The target is a DUF4314 domain-containing protein from Eubacteriales, possibly just one domain of it.

Target sequence: MIKAEKLQTLQIQYPFGSRIELLQMDDPTSPLVGTKGTIIGVDDIGDILVDWDNGSFLNVVLEVDRIRKNSE

The starting design is an 87-residue helical minibinder: SLLDDLNDVLAEAAKEIAEKYKDEVKNLSDEELYKFVEKVASEYEPEVEKLIKEVEKKYGVDDEDIVDTMLRVFHRFLFSFLNMARQ

This is the structural model for those sequences.
């Protein structure tokens, strides 16, 4: 469980409803690179919860995955 | 490399654990699956942490930030394999 201060920082950087694009993830069920998703929160261990447009909910581990925030 | 070896070892561990619990997830919703994986992964964290540190030792590394990151990666591998087993 991460500290409340770190959780707040992540929530500010990755707000609910933000659109992102997957750039890199090494996981057997990863969406394809380029898949877009919507941030639905930050969990209590510091991972980004995402509703991917392909229907999956695989979270993002910021330290090893790469995403891009979309301006749209 | 260290990260490649960690990914391989943790994915294999998660796959073995997922095989053990595969029949328990077949009727779970997405939210129920997420909570079930969190519970199971937490039970194995001490063993997985030890495994991570053993791999680090091979590279002369002693970095608790890597351990914390790779425990979260393990949680996600376990979720992935159990989700595949649910289907």
């Amino acid at each position: 469980m991460i500290k409340a201060e770190k959780l707040q920082t992540l929530q500010i950087q990755y707000p609910f409803g933000s659109r992102i694009e997957l750039l890199q993830m090494d996981d057997p069920t990863s969406p394809l690179v380029g898949t877009k998703g919507t941030i639905i929160g930050v969990d209590d261990i510091g991972d980004i919860l995402v509703d991917w447009d392909n229907g999956s909910f695989l979270n993002v581990v910021l330290e090893v995955d790469r995403i891009r925030k979309n301006s749209e | 490399s260290l990260l490649d070896d960690l990914n391989d070892v943790l994915a294999e561990a998660a796959k073995e654990i997922a095989e053990k619990y595969k029949d328990e997830v077949k009727n779970l919703s997405d939210e129920e699956l997420y909570k079930f994986v969190e519970k199971v992964a937490s039970e194995y964290e001490p063993e997985v942490e030890k495994l991570i540190k053993e791999v680090e030792k091979k590279y002369g590394v002693d970095d608790e930030d890597i351990v914390d990151t790779m425990l979260r990666v393990f949680h996600r591998f376990l979720f992935s394999f159990l989700n595949m087993a649910r289907q």

The site on the target is built mostly from loops. It mixes acidic residues (Asp27, Asp47, Glu63, Asp65) and polar Thr29 with nonpolar residues such as Pro28, Ile45, Leu49, Phe57, Leu58 and Val61. The binder meets it mainly with its third helix, and every change below is made in the binder. None of these binders has been made or tested; structures and outcomes alike are computed.

## Ser80 to Arg

Q: With Ser80 changed to Arg, would you predict a stronger or weaker binder?

A: Far weaker, by prediction. Ser80, on the third helix, hydrogen-bonds to target Asp27 and Thr29 and rests against Pro28 and Thr29. With arginine, no reliable binding arrangement emerges. Its charge might suit the aspartate, but it probably lacks room.

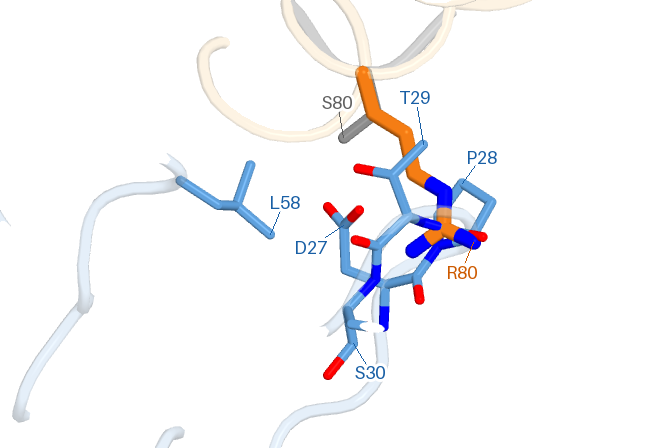
Ser80 to Arg, overlaid on the earlier pose, with the old side chain gray, the new one orange, and target residues including Asp27 and Thr29 blue. Dashes in these pictures mark polar contacts in a single prediction; a bond that most other predictions lack is treated as absent in the text.

## Val73 to Pro

Q: How would predicted binding shift on changing Val73 to Pro?

A: It would likely weaken greatly. Val73 only grazes target Val61 and Val64, yet proline leaves the binder's placement uncertain. Lacking a backbone amide hydrogen, proline probably distorts the third helix.

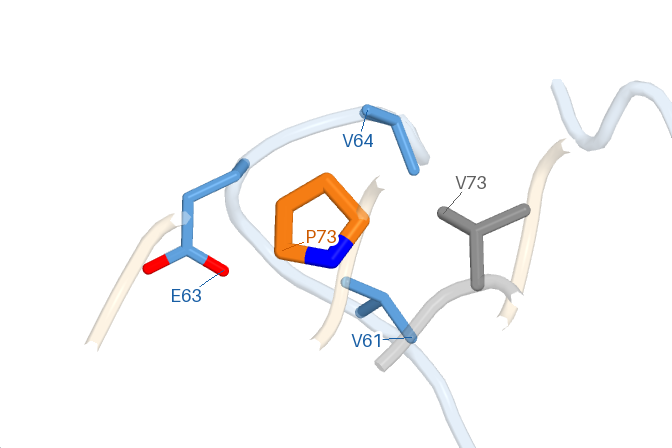
Val73 to Pro, with target Val61, Glu63 and Val64.

## Arg76 to Asn

Q: Is the Arg76 to Asn candidate expected to outperform the best design so far?

A: No, it is predicted to bind far worse. From the third helix, Arg76 forms salt bridges with target Asp27 and Asp65, hydrogen-bonds to the Asn59 backbone, and lies against Met25 and Leu58. Short, neutral asparagine presumably cannot span this network, and no convincing complex appears.

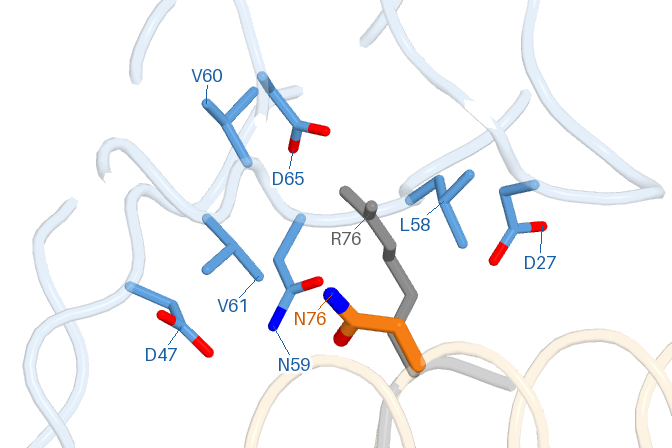
Arg76 to Asn, overlaid on the earlier pose, with target Asp27, Asn59 and Asp65.

## Arg76 to Glu

Q: Would you expect Arg76 to Glu to give a stronger or weaker binder?

A: Much weaker, as modelled. Glutamate brings negative charge toward target Asp27 and Asp65, probably turning attraction into repulsion. The binder finds no dependable position.

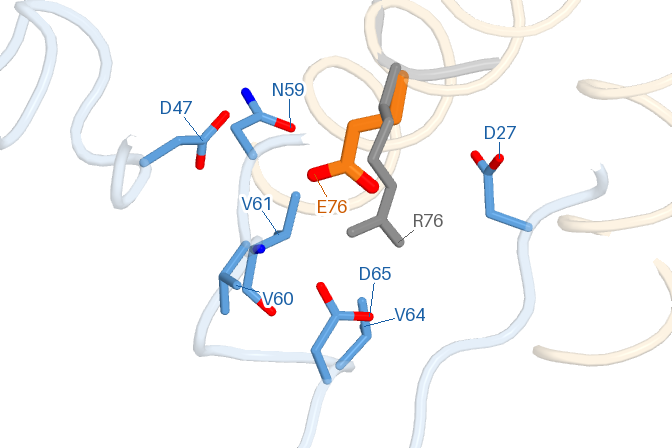
Arg76 to Glu, overlaid on the earlier pose, with target Asp27, Asp47 and Asp65.

## Ser80 to Asn

Q: What would Ser80 to Asn do to modelled binding?

A: It is predicted to weaken sharply, with no trustworthy fit. Asparagine can form hydrogen bonds, but its extra bulk may spoil the close approach serine makes to target Asp27 and Thr29.

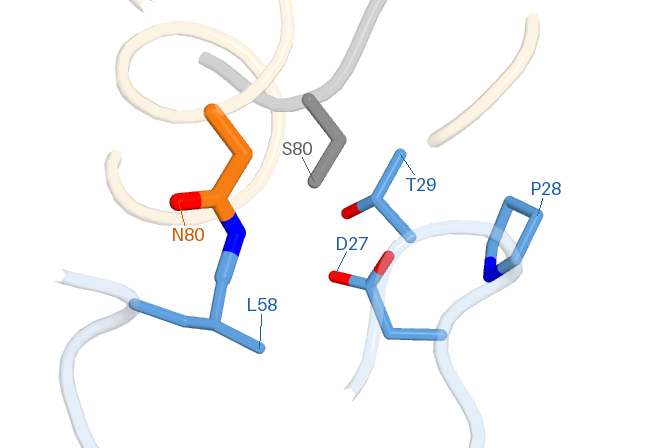
Ser80 to Asn, with target Asp27, Pro28 and Thr29.

## Asp30 to Ile

Q: Is Asp30 to Ile predicted to beat the best design so far, still the starting sequence?

A: Yes, its computed binding is stronger, and the change is kept. Asp30, on the second helix, only brushes target Phe57, whereas isoleucine packs against it. A nonpolar side chain plausibly suits that ring better. Binder Tyr34 also gains contact with target Leu49, and binder Phe79 with target Phe57.

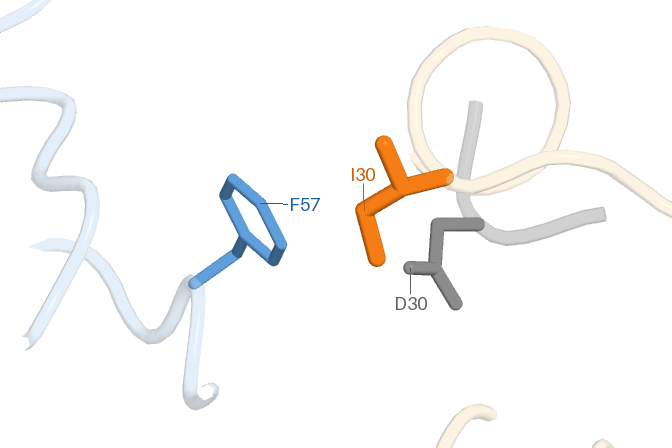
Asp30 to Ile, with target Phe57.

## Phe77 to Met

Q: If we change Phe77 to Met, is the predicted binding stronger or weaker?

A: Far weaker, by prediction. Phe77, on the third helix, covers target Asp27 and Pro28; methionine keeps only Pro28. Binder Arg76 also loses its packing against target Asp27, and binder Phe79 against target Leu58. The flat ring may help seat this whole stretch.

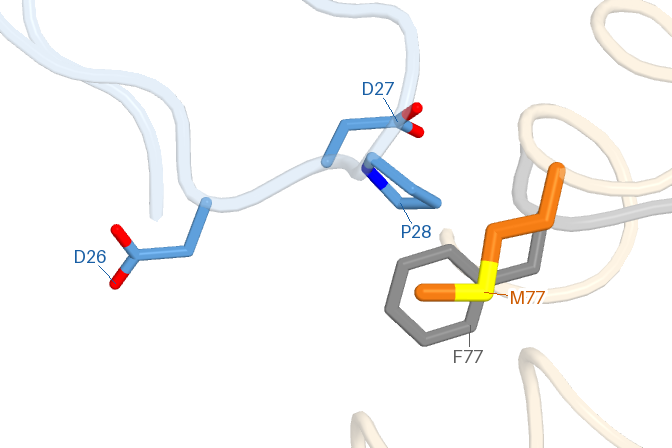
Phe77 to Met, with target Asp26, Asp27 and Pro28.

## Arg72 to Lys

Q: How would computed binding respond to changing Arg72 to Lys?

A: It is expected to strengthen, and Lys72 is carried forward with Ile30. Like arginine at this third-helix position, lysine hydrogen-bonds to the target's Ile45 backbone, pairs with Glu63, and lies along Ile45, Asp47 and Val61. It loses the salt bridge to target Asp47 but adds packing against Glu63. The contacts alone do not explain why that trade helps.

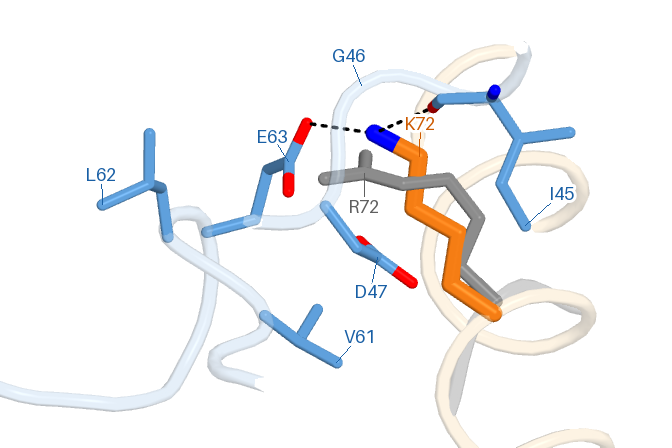
Arg72 to Lys, with target Ile45, Asp47, Val61 and Glu63.

## Lys72 to Glu

Q: Should we expect Lys72 to Glu to surpass the best design so far?

A: No, predicted binding falls far short. Lysine pairs with target Glu63 and sits beside Asp47, both of which would probably repel glutamate. No credible bound arrangement remains.

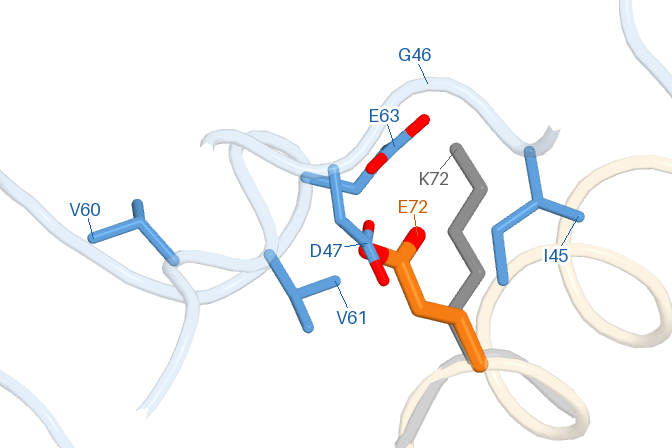
Lys72 to Glu, overlaid on the earlier pose, with target Ile45, Asp47 and Glu63.

## Phe79 to Asn

Q: Would you predict stronger or weaker binding from Phe79 to Asn?

A: Much weaker, as computed. Phe79, on the third helix, presses against target Leu58, which asparagine scarcely reaches. Losing that nonpolar contact is the likely cost.

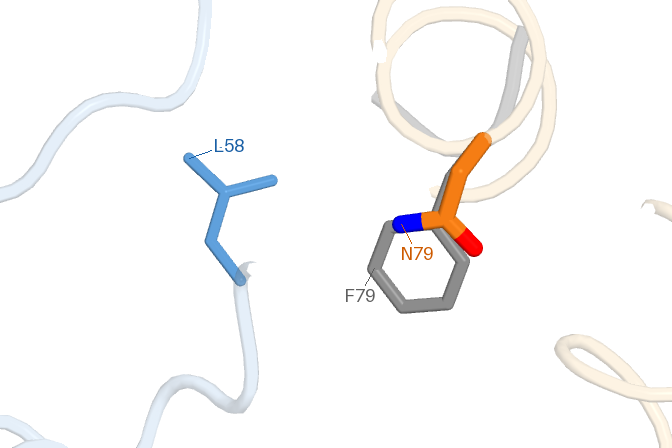
Phe79 to Asn, with target Leu58.

## Lys72 to Tyr

Q: How would Lys72 to Tyr shift predicted binding?

A: It would probably weaken severely, and the modelled complex becomes unreliable. Tyrosine cannot replace the salt bridge to target Glu63, and its ring may fit poorly where lysine runs past target Ile45 and Val61.

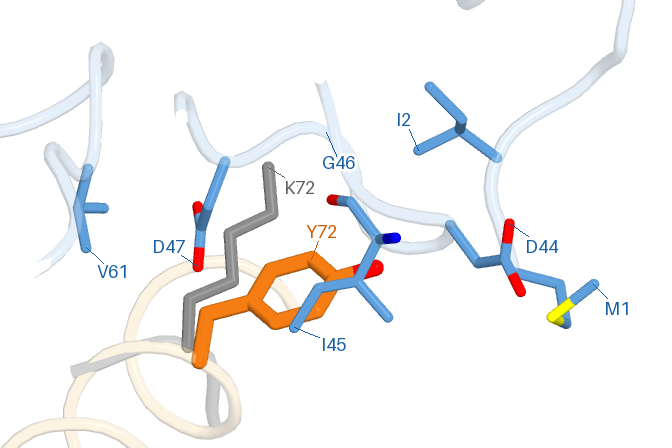
Lys72 to Tyr, overlaid on the earlier pose, with target Ile45, Asp47 and Val61.

## Arg76 to Phe

Q: Is Arg76 to Phe predicted to improve on the best design so far?

A: No, its modelled binding is far worse, with no settled placement. Phenylalanine offers bulk but cannot reproduce arginine's bonds to target Asp27, Asp65 and Asn59. Taken with asparagine and glutamate, this suggests that the position needs both reach and positive charge.

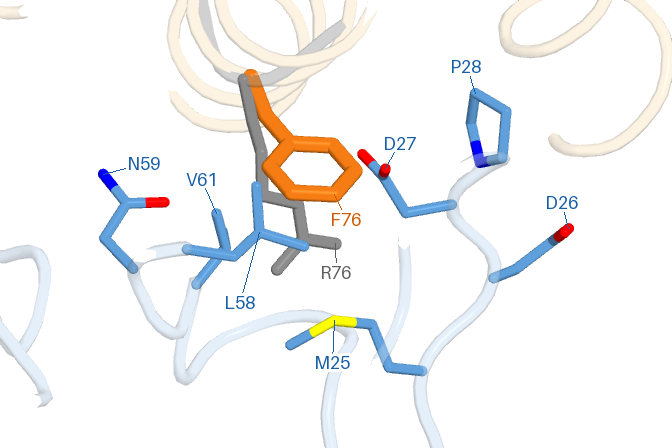
Arg76 to Phe, overlaid on the earlier pose, with target Met25, Asp27 and Asn59.

## Ala11 to Met

Q: With Ala11 changed to Met, would you expect a stronger or weaker binder?

A: Stronger, by prediction, so Met11 joins Ile30 and Lys72. Ala11, on the first helix, has no consistent contact with the target, and methionine only skims target Pro28. So light a touch hardly explains the gain; better packing within the binder is one possibility.

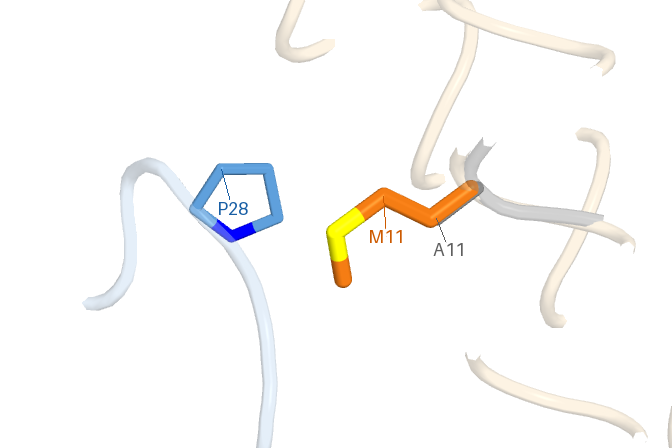
Ala11 to Met, with target Pro28.

## Lys72 to Ala

Q: What happens to computed binding if we change Lys72 to Ala?

A: It is expected to drop steeply. Alanine still meets target Val61 but gives up Ile45, Asp47 and Glu63. Binder Arg76 also loses packing against target Asn59 and Val61. Since even a small, neutral replacement fares badly, lysine's own interactions appear to matter.

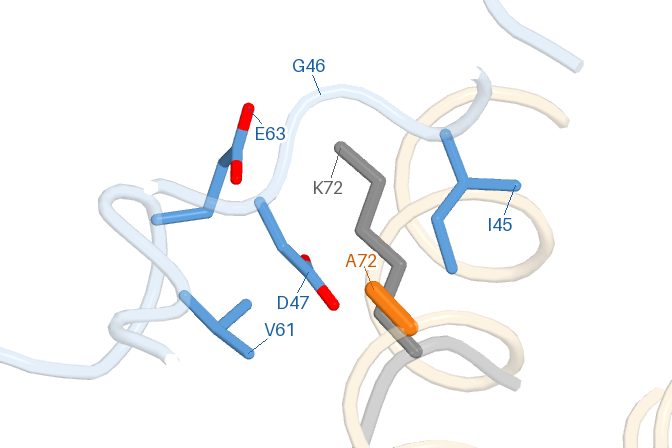
Lys72 to Ala, with target Ile45, Asp47, Val61 and Glu63.

## Tyr34 to Glu

Q: Is the Tyr34 to Glu candidate expected to outdo the best design so far?

A: No, it is predicted to bind worse. Tyr34, on the second helix, lies against target Leu49 and Phe57 and hydrogen-bonds to the Phe57 backbone. Glutamate holds no lasting contact, probably because its charge suits this nonpolar patch poorly. Binder Arg76 again loses packing against target Asn59 and Val61.

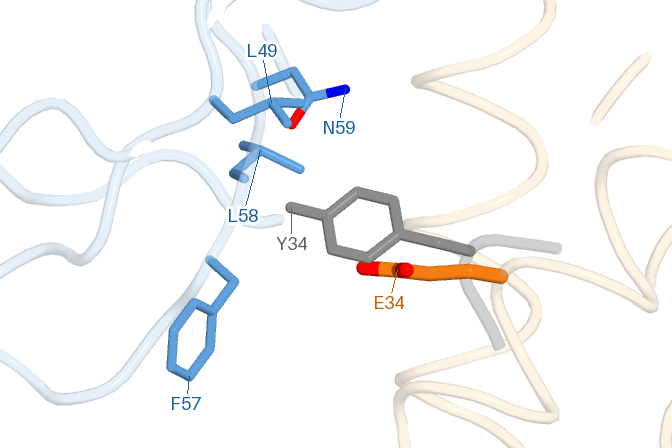
Tyr34 to Glu, with target Leu49 and Phe57.

## Ser80 to Tyr

Q: Would Ser80 to Tyr make predicted binding stronger or weaker?

A: Far weaker, as modelled. Tyrosine contacts target Thr29 and Leu58 but forfeits serine's hydrogen bonds. Binder Phe79 shifts from target Leu58 to Phe57, while binder Arg76 and Phe81 lose packing against target Asn59 and Pro28, respectively. As with arginine and asparagine, crowding is a plausible cause.

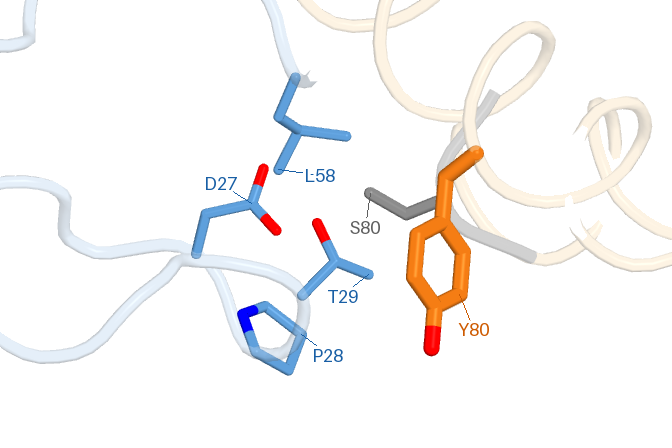
Ser80 to Tyr, with target Asp27, Pro28, Thr29 and Leu58.

## Phe79 to Leu

Q: How would modelled binding move with Phe79 to Leu?

A: It is predicted to stay about the same, and Phe79 is retained. Leucine preserves the packing against target Leu58 that asparagine loses, suggesting that nonpolar bulk matters more here than an aromatic ring.

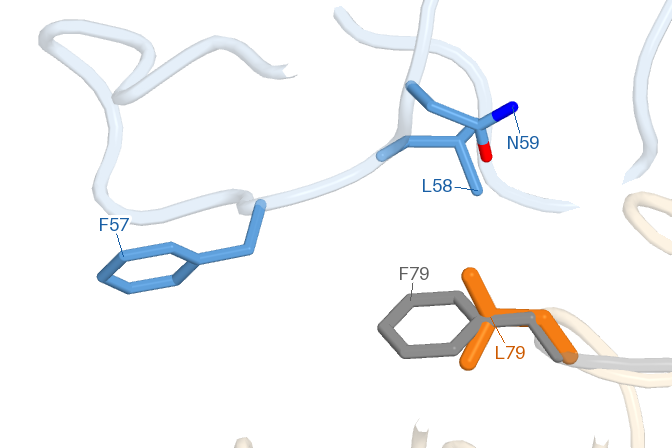
Phe79 to Leu, with target Phe57, Leu58 and Asn59.

## What the predictions favor

The best design overall combines Ala11 to Met, Asp30 to Ile and Arg72 to Lys. It is predicted to bind far better than the start, with a confidently modelled interface.

Its sequence: SLLDDLNDVLMEAAKEIAEKYKDEVKNLSIEELYKFVEKVASEYEPEVEKLIKEVEKKYGVDDEDIVDTMLKVFHRFLFSFLNMARQ

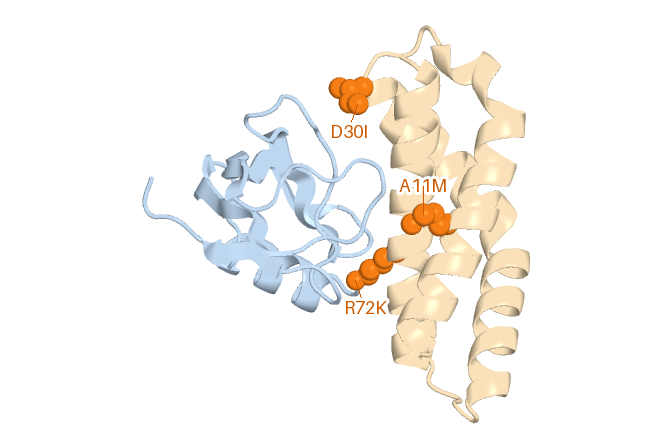
The whole final complex, with the target pale blue, the binder pale orange, and side chains that differ from the start as orange spheres.

The predictions favor a binder helix that presents long, positive side chains to the target's acids: Arg76 toward target Asp27 and Asp65, and Lys72, in preference to arginine, toward target Glu63. Nearby, they favor a small, hydrogen-bonding Ser80, an aromatic Phe77 over target Pro28, and phenylalanine or leucine at binder position 79 against target Leu58. On the binder's second helix, Ile30 and Tyr34 suit the target's Phe57 and Leu49 patch, while binder Met11 helps for less certain reasons.

They disfavor neutral or acidic replacements at binder positions 72 and 76, larger side chains at 80, methionine at 77, asparagine at 79, acids at 30 and 34, and proline at 73 within the main binding helix.